# Fitting a helical minibinder to a DinB-like domain

How can a small helical protein cover a surface that is oily in some places and charged in others? This site, on a DinB-like domain-containing protein from Chloroflexota, mixed tryptophan, methionine and valine with arginine, lysine and glutamate. Burying nonpolar groups generally helps association, whereas burying a charge is costly unless it finds a partner.

Target sequence: MDTIFMRQRQISQLEKDIAVARFIVDAAGPDAMRTYRDGGDGWTALEALCHLRDFEEIFIARATVTLEEDNGSLPRPNPDELAIEKHYNDDDPQAVLDEWQQYRDQYLALVRSLGDDEAIWERVAIHPISGPLSLNQQIVMLVWHVTNHLEQMTRTLTEKCI

Starting binder, 85 residues: NDDELLELAKEFLNEVIFVIIEFLELKIDINEDDPDEVSELLDLFDEAFEVYNSYDDEDPEEYIEKAKELYEDAREIMEKFEDYI

In silico complex, binder last:
Amino acid sequence: MDTIFMRQRQISQLEKDIAVARFIVDAAGPDAMRTYRDGGDGWTALEALCHLRDFEEIFIARATVTLEEDNGSLPRPNPDELAIEKHYNDDDPQAVLDEWQQYRDQYLALVRSLGDDEAIWERVAIHPISGPLSLNQQIVMLVWHVTNHLEQMTRTLTEKCI
Amino acid sequence: NDDELLELAKEFLNEVIFVIIEFLELKIDINEDDPDEVSELLDLFDEAFEVYNSYDDEDPEEYIEKAKELYEDAREIMEKFEDYI
């Protein structure tokens, strides 16, 4: 497929997906967001939401490394350790959404500034698990990452395991 | 109004399926030396590609149902790859 066409669709998804998350949060309410756990012992929907916010900042850092360093090292903090260390389940879901939107606006401003120069988009940095990833591949990972966790949040909220 | 909402849902799910296809291509490329992983990813890729290509031929309700089925088939496999994010 044409990478420019695909990138335009990915950017369109990133313009819409936080609004979907906001709808989920508004429909569920804060008590449900922090109560039910994926499969009973996994993350709450609030923990997944905080993870999405914090990894948005990580994807900004990844794009920055990819632009500034040849084969630079991509950050990948441990998500479960972050959730515990930052007490994700104590956060305010509306504040988390607002913070995530602020990071998203930064990410979109960065990627829009690059235009369609494929030499830039084919720059590579090294993910600790996946190995070499181009900037083209990183934006795909972000879109999928959000889609996957929105599904997790919806399933957690509808199955209502404690 | 309901017809407009169904068309919007169909359009949104087509974009999600496109993302699934791109992510699967990425994972097939990364795992090319593991034949069991590649086989699972190719099966899901073929299903996703079939649904994606049916967009113009399906009314919104049929497309939405196929897209939901695809996502349910994808979930277990895609959870394996969360560590890769």
């Amino acid at each position: 497929m044409d990478t420019i066409f695909m990138r335009q669709r990915q950017i369109s998804q990133l313009e819409k997906d936080i609004a979907v998350a906001r709808f989920i949060v508004d429909a569920a309410g804060p008590d449900a967001m922090r109560t039910y756990r994926d499969g009973g012992d996994g993350w709450t929907a609030l923990e997944a939401l905080c993870h999405l916010r914090d990894f948005e900042e990580i994807f900004i850092a990844r794009a920055t490394v990819t632009l500034e360093e040849d084969n630079g090292s991509l950050p990948r903090p441990n998500p479960d350790e972050l959730a515990i260390e930052k007490h994700y389940n104590d956060d305010d879901p509306q504040a988390v959404l607002d913070e995530w939107q602020q990071y998203r606006d930064q990410y979109l401003a960065l990627v829009r500034s690059l235009g369609d120069d494929e030499a830039i988009w084919e720059r590579v940095a090294i993910h600790p698990i996946s190995g070499p990833l181009s900037l083209n591949q990183q934006i795909v990972m972000l879109v999928w990452h959000v889609t996957n966790h929105l599904e997790q949040m919806t399933r957690t909220l509808t199955e209502k395991c404690i | 109004n309901d017809d407009e909402l169904l068309e919007l849902a169909k359009e949104f799910l087509n974009e999600v399926i496109f993302v699934i296809i791109e992510f699967l291509e990425l994972k097939i490329d990364i795992n090319e030396d593991d034949p069991d992983e590649v086989s699972e990813l190719l099966d899901l890729f073929d299903e996703a590609f079939e649904v994606y290509n049916s967009y113009d031929d399906e009314d919104p309700e049929e497309y939405i149902e196929k897209a939901k089925e695809l996502y349910e088939d994808a979930r277990e496999i895609m959870e394996k790859f969360e560590d890769y994010i």

All structures and outcomes here were computed from predicted models of the interface, and none was measured. In each round, a script made two swaps in the binder. The variant was compared with the reference, the best design so far, and its swaps were kept only if it came out ahead in the prediction.

## Round 1: F23R and I30V

In the binder's first helix, F23 lay against target W144, and I30 grazed target S130. Predicted binding was weaker with these swaps. The variant had no reliable placement on the target, perhaps because a charged arginine was a poor substitute for a ring beside tryptophan, though I30V could have contributed.

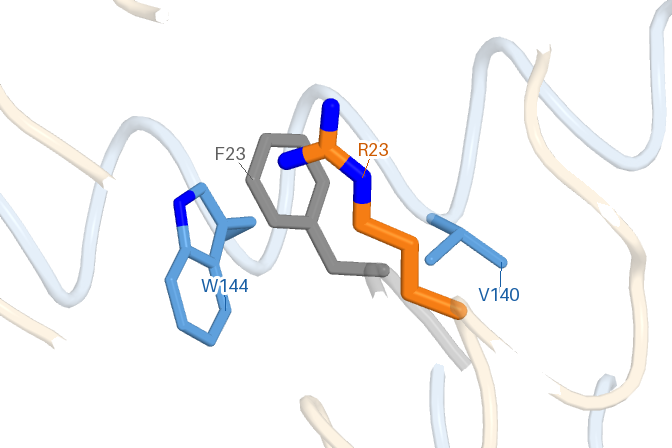
F23R near target V140 and W144, with the old side chain gray, the new one orange and the target's residues blue. In every panel, a dashed line is a polar contact in that particular model; only those that persist from model to model count as bonds in the text.

## Round 2: Y71H and I85P

Binder Y71, in the third helix, rested on target E151. The terminal I85 nestled against target F59, M141 and H145, while its backbone hydrogen-bonded to R62 and H127. The modelled interaction got weaker, and the pose became uncertain. Proline restricts the backbone and histidine shortens the ring's reach, so either could have disturbed the fit.

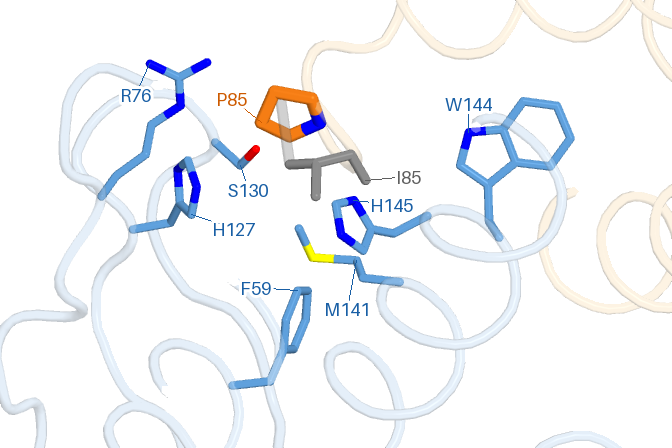
I85P among target F59, H127, M141 and H145.

## Round 3: V19A and I20M

Binder V19 sat on target V143 and W144, and its neighbor I20 only brushed W144. This pair was predicted to impair binding. No dependable pose emerged. Alanine may have left a gap in the nonpolar patch, although its effect could not be separated from methionine's.

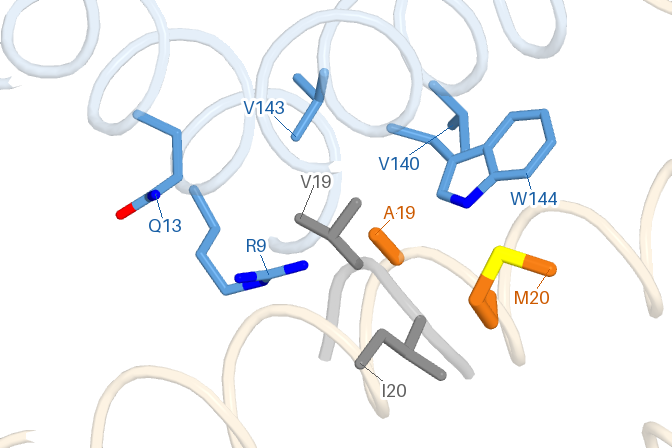
V19A and I20M near target V140, V143 and W144.

## Round 4: L26E and E82D

Binder L26 leaned on target Q137 and M141, while E82, in the third helix, touched and hydrogen-bonded to target H149. Predicted affinity was lower. The binder's position was unresolved, possibly because glutamate brought charge into a largely nonpolar contact, or because the shorter aspartate could not reach the histidine.

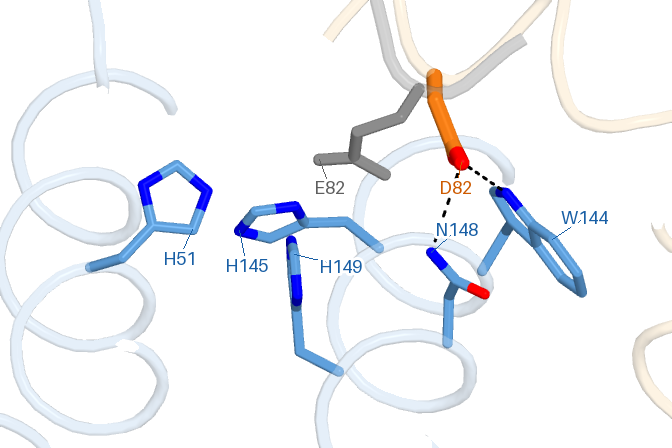
E82D near target H145, N148 and H149.

## Round 5: N14Q and Y52H

Binder N14 made slight contact with target R9, to which Y52, in the second helix, formed a hydrogen bond. The variant came out behind in the prediction and lacked a trustworthy pose. Losing the tyrosine hydroxyl was one possible cause, but the contacts could not establish it.

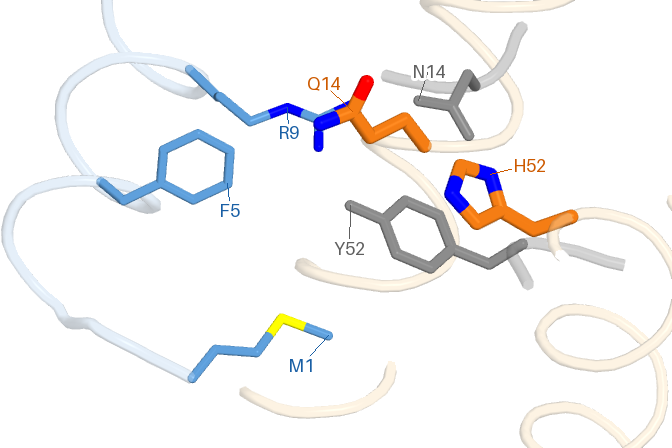
Y52H and N14Q near target M1, F5 and R9, with the variant laid onto the earlier design's pose.

## Round 6: F18Y and Y71H

Binder F18 fitted against target M1, M6 and R9, and Y71 against target E151. Predicted binding was far weaker, with no convincing arrangement of the chains. The added hydroxyl may have suited the methionine-lined patch poorly, but Y71H, which had also accompanied a loss in round 2, might have been responsible.

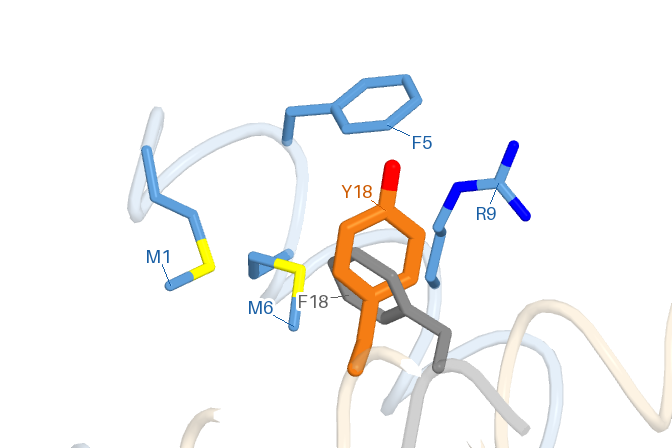
F18Y beside target M1, F5, M6 and R9.

## Round 7: E15D and I30F

Binder E15 skimmed target R9, Q13 and K16, and I30 lightly touched target S130. Predicted affinity was about the same, so neither swap was kept.

D15 formed salt bridges with target R9 and K16 and lay against Q13, while F30 found no steady partner. Elsewhere, binder V19 traded target V143 for T147, binder E22 gained contacts with target R9 and Q10, and binder Y52 lost its hydrogen bond. These gains and losses may have cancelled.

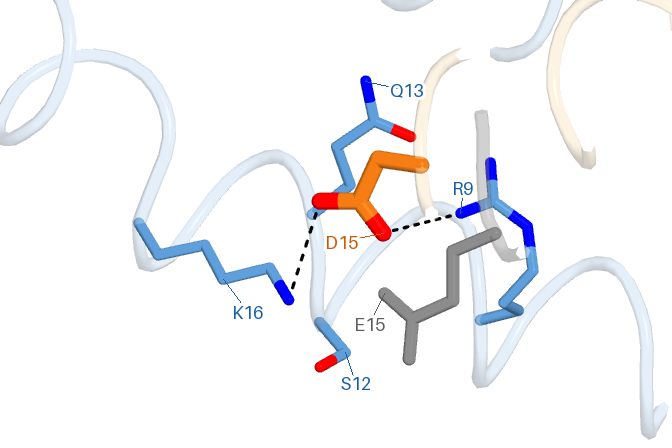
E15D beside target R9, Q13 and K16.

## Round 8: E15N and Y71R

Binder E15 again began at the fringe of target R9, Q13 and K16, with Y71 on target E151. The modelled interaction weakened, and the binder could not be placed with confidence. Asparagine removed a negative charge facing basic residues, and arginine removed an aromatic ring. Either loss might have outweighed any attraction to E151.

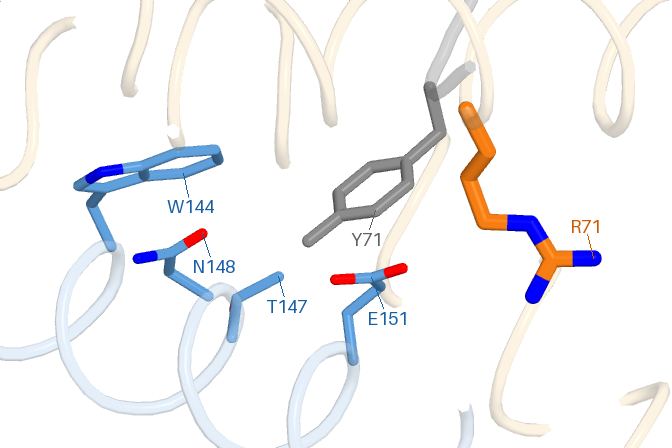
Y71R near target W144, N148 and E151, with the variant laid onto the earlier design's pose.

## Round 9: L8K and F23Y

Binder L8, in the first helix, had no lasting target contact, whereas F23 lay on target W144. Predicted binding was stronger, and this variant became the reference.

K8 also stayed clear of the target, and Y23 preserved the contact with W144. The hydrogen bond from binder Y52 to target R9 disappeared, as did the salt bridge from binder E79 to target R155. The contacts did not explain the gain.

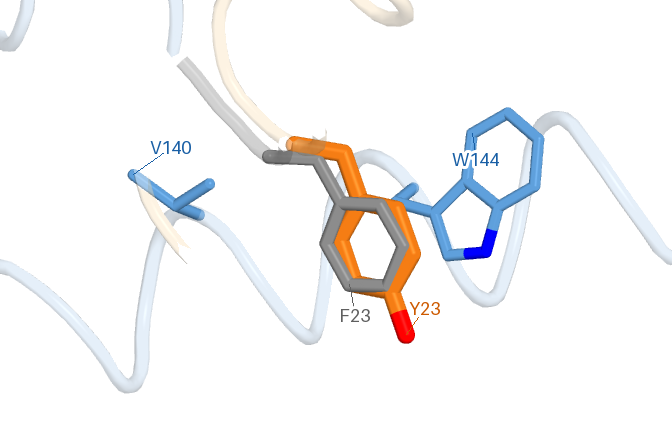
F23Y beside target V140 and W144.

## Round 10: Y23W and Y71A

In the new reference, binder Y23 and Y71 both touched target W144. Y71 also met target E151 and hydrogen-bonded to N148. This variant fell far behind in the prediction, without a credible pose. Tryptophan may have crowded one side of W144, while alanine may have uncovered the other.

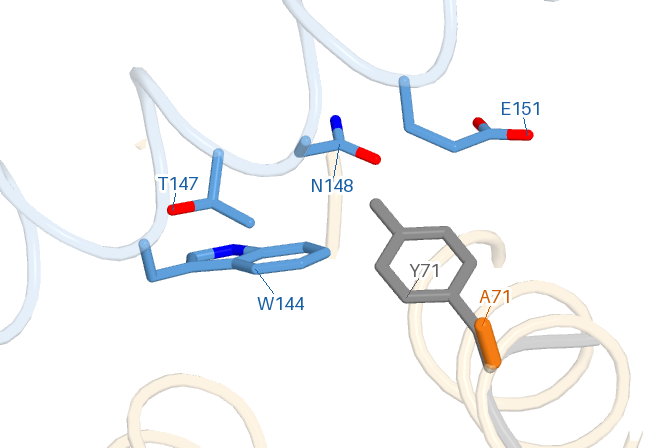
Y71A near target W144, N148 and E151.

## Round 11: E15D and I30M

Binder E15 now formed a salt bridge with target R9, and I30 rested on target L133. Together these swaps were predicted to improve binding, and both entered the reference.

D15 paired with target K16 as well as R9, and M30 spanned target S130 and L133. The shorter acid may have sat better between the basic groups, while flexible methionine may have fitted where rigid phenylalanine had not. Since the reference had changed after round 7, the comparison did not isolate methionine's contribution.

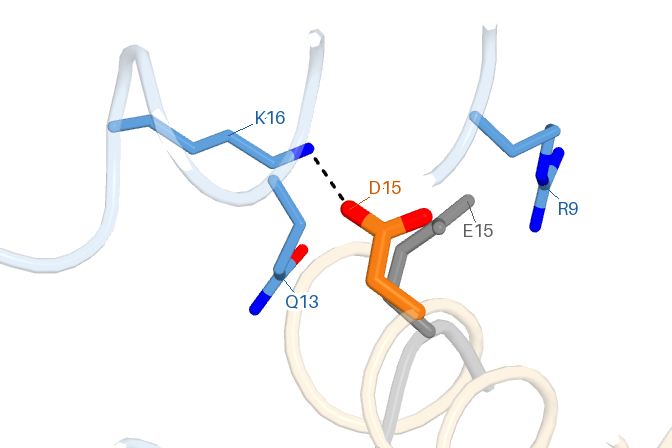
E15D facing target R9, Q13 and K16.

## Round 12: I21L and E25G

Binder I21 just reached target M1, and E25 grazed target M1 and M6. Predicted affinity was much lower, and no reliable complex formed in the model. Such light contacts hardly explained so large a loss. Glycine, which favors helices poorly, may have loosened the binder's first helix.

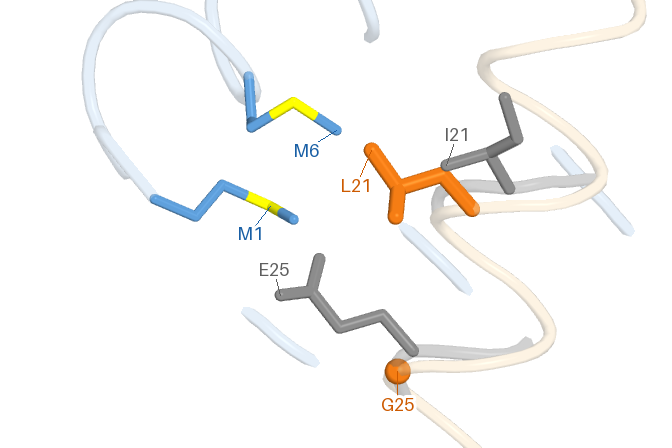
I21L and E25G near target M1 and M6.

## Round 13: D15L and I85L

Binder D15 held salt bridges with target R9 and K16. I85 still lay against target F59, M141 and H145, with backbone hydrogen bonds to R62 and H127. The modelled interaction got much weaker, leaving the pose in doubt. Leucine could not pair with charges at position 15, and its different branching may have fitted poorly at position 85.

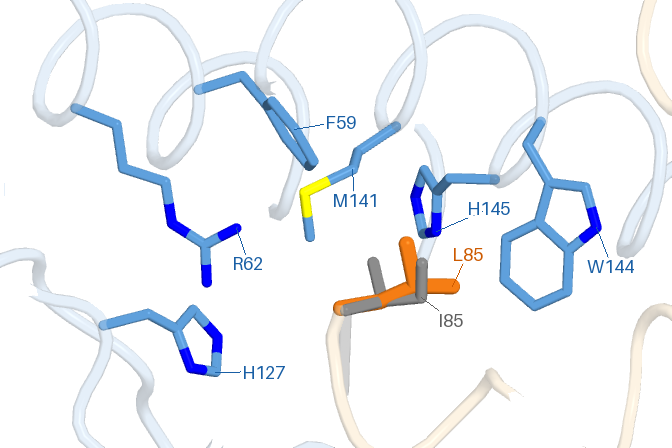
I85L among target F59, R62, H127, M141 and H145.

## Round 14: D15M and F18Q

Binder D15 was paired with target R9 and K16, while F18 covered target M1 and R9. The variant came out behind in the prediction.

M15 touched only target Q13, and Q18 kept R9 but lost M1. Binder E22 gained a salt bridge with target R9, which apparently did not make up for the missing aspartate and aromatic ring.

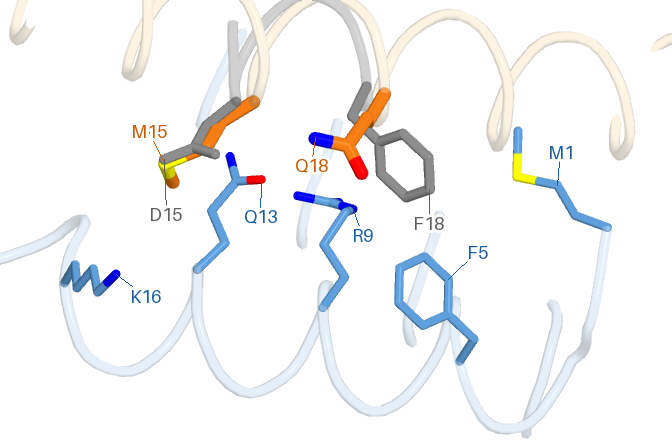
D15M and F18Q near target M1, R9, Q13 and K16.

## Round 15: I20M and M78I

Binder I20 had only glancing contact with target W144, on which M78 rested from the third helix. Predicted binding was far stronger, making this variant the reference.

Both M20 and I78 pressed against W144, although binder E22 lost contact with target Q10. The longer methionine and more compact isoleucine probably enclosed the ring more snugly. I20M had accompanied a loss in round 3, so its value may have depended on keeping V19 or on the other swaps present here.

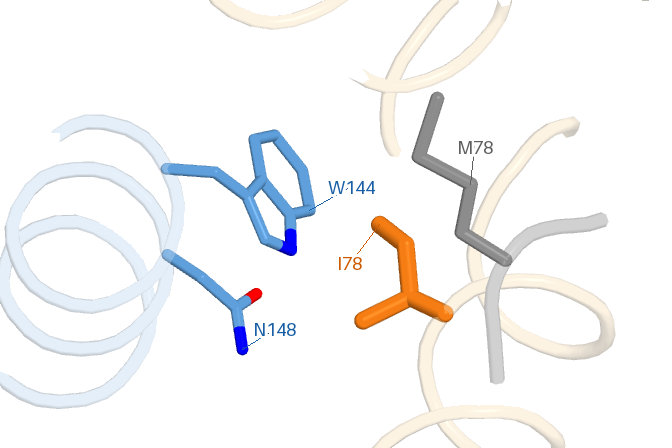
M78I beside target W144 and N148.

## Round 16: E22L and Y71H

Binder E22 lay against target M6, and Y71 against target W144 and E151. The pair was predicted to impair binding severely.

L22 touched target M6, Q10 and V140, but H71 retained only E151. Binder M30 also lost target L133, and binder D83 lost its salt bridge with target R76. Leucine's wider contact may have shifted the binder, or the smaller ring's failure to reach W144 may have been costly. Every variant carrying Y71H had fallen behind in the prediction, though always with a second swap.

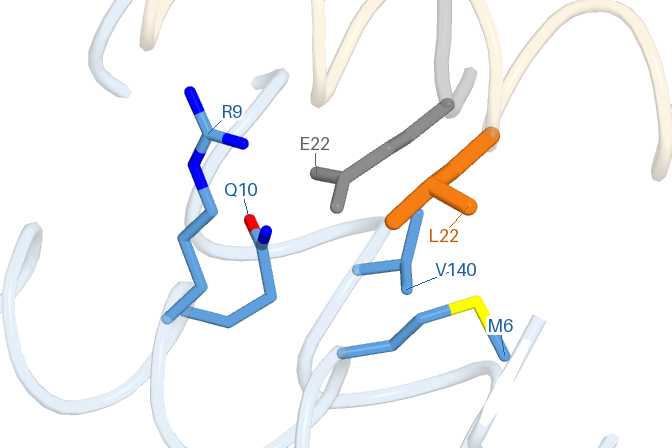
E22L near target M6, Q10 and V140.

## What the predictions favored

The best design came from round 15 and carried L8K, E15D, I20M, F23Y, I30M and M78I. Its interface was modelled with confidence, and its predicted binding was far stronger than the starting binder's.

Final sequence: NDDELLEKAKEFLNDVIFVMIEYLELKIDMNEDDPDEVSELLDLFDEAFEVYNSYDDEDPEEYIEKAKELYEDAREIIEKFEDYI

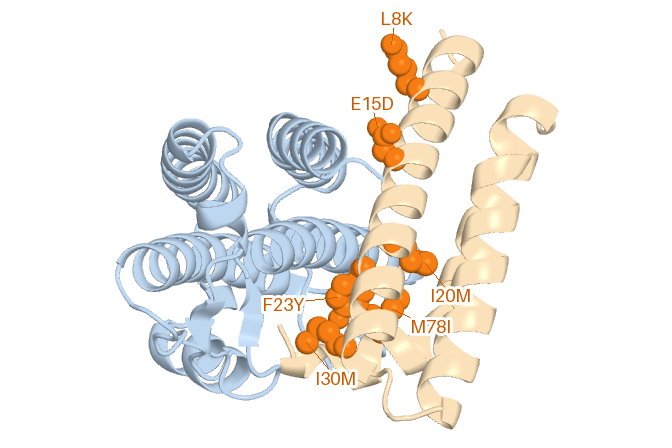
The final complex, with the target pale blue, the binder pale orange and the side chains that differ from the start as orange spheres.

Because swaps came in pairs, preferences at single positions remained inferences. Above all, the predictions favored close nonpolar packing around target W144, supplied by binder V19, M20, Y23, Y71 and I78. Nearby, they favored a phenylalanine at binder position 18 against target M1 and R9, a leucine at 26 against target Q137 and V140, and a flexible methionine at 30 against target S130 and L133. An acid, preferably aspartate, suited binder position 15, where it paired with target K16 in the final model.

Binder R75 paired with target E151 and binder D83 with target R76, while binder Y84 met target I129 and S130, though none of these was varied. At the binder's tip, the predictions favored keeping isoleucine against target F59, M141 and H145, with its backbone bonded to R62 and H127.

They disfavored variants that put charge at binder positions 23 or 26, tryptophan at 23 or glycine at 25, along with those that shrank V19, removed the acid at 15 or 22, or replaced F18, Y71 or I85.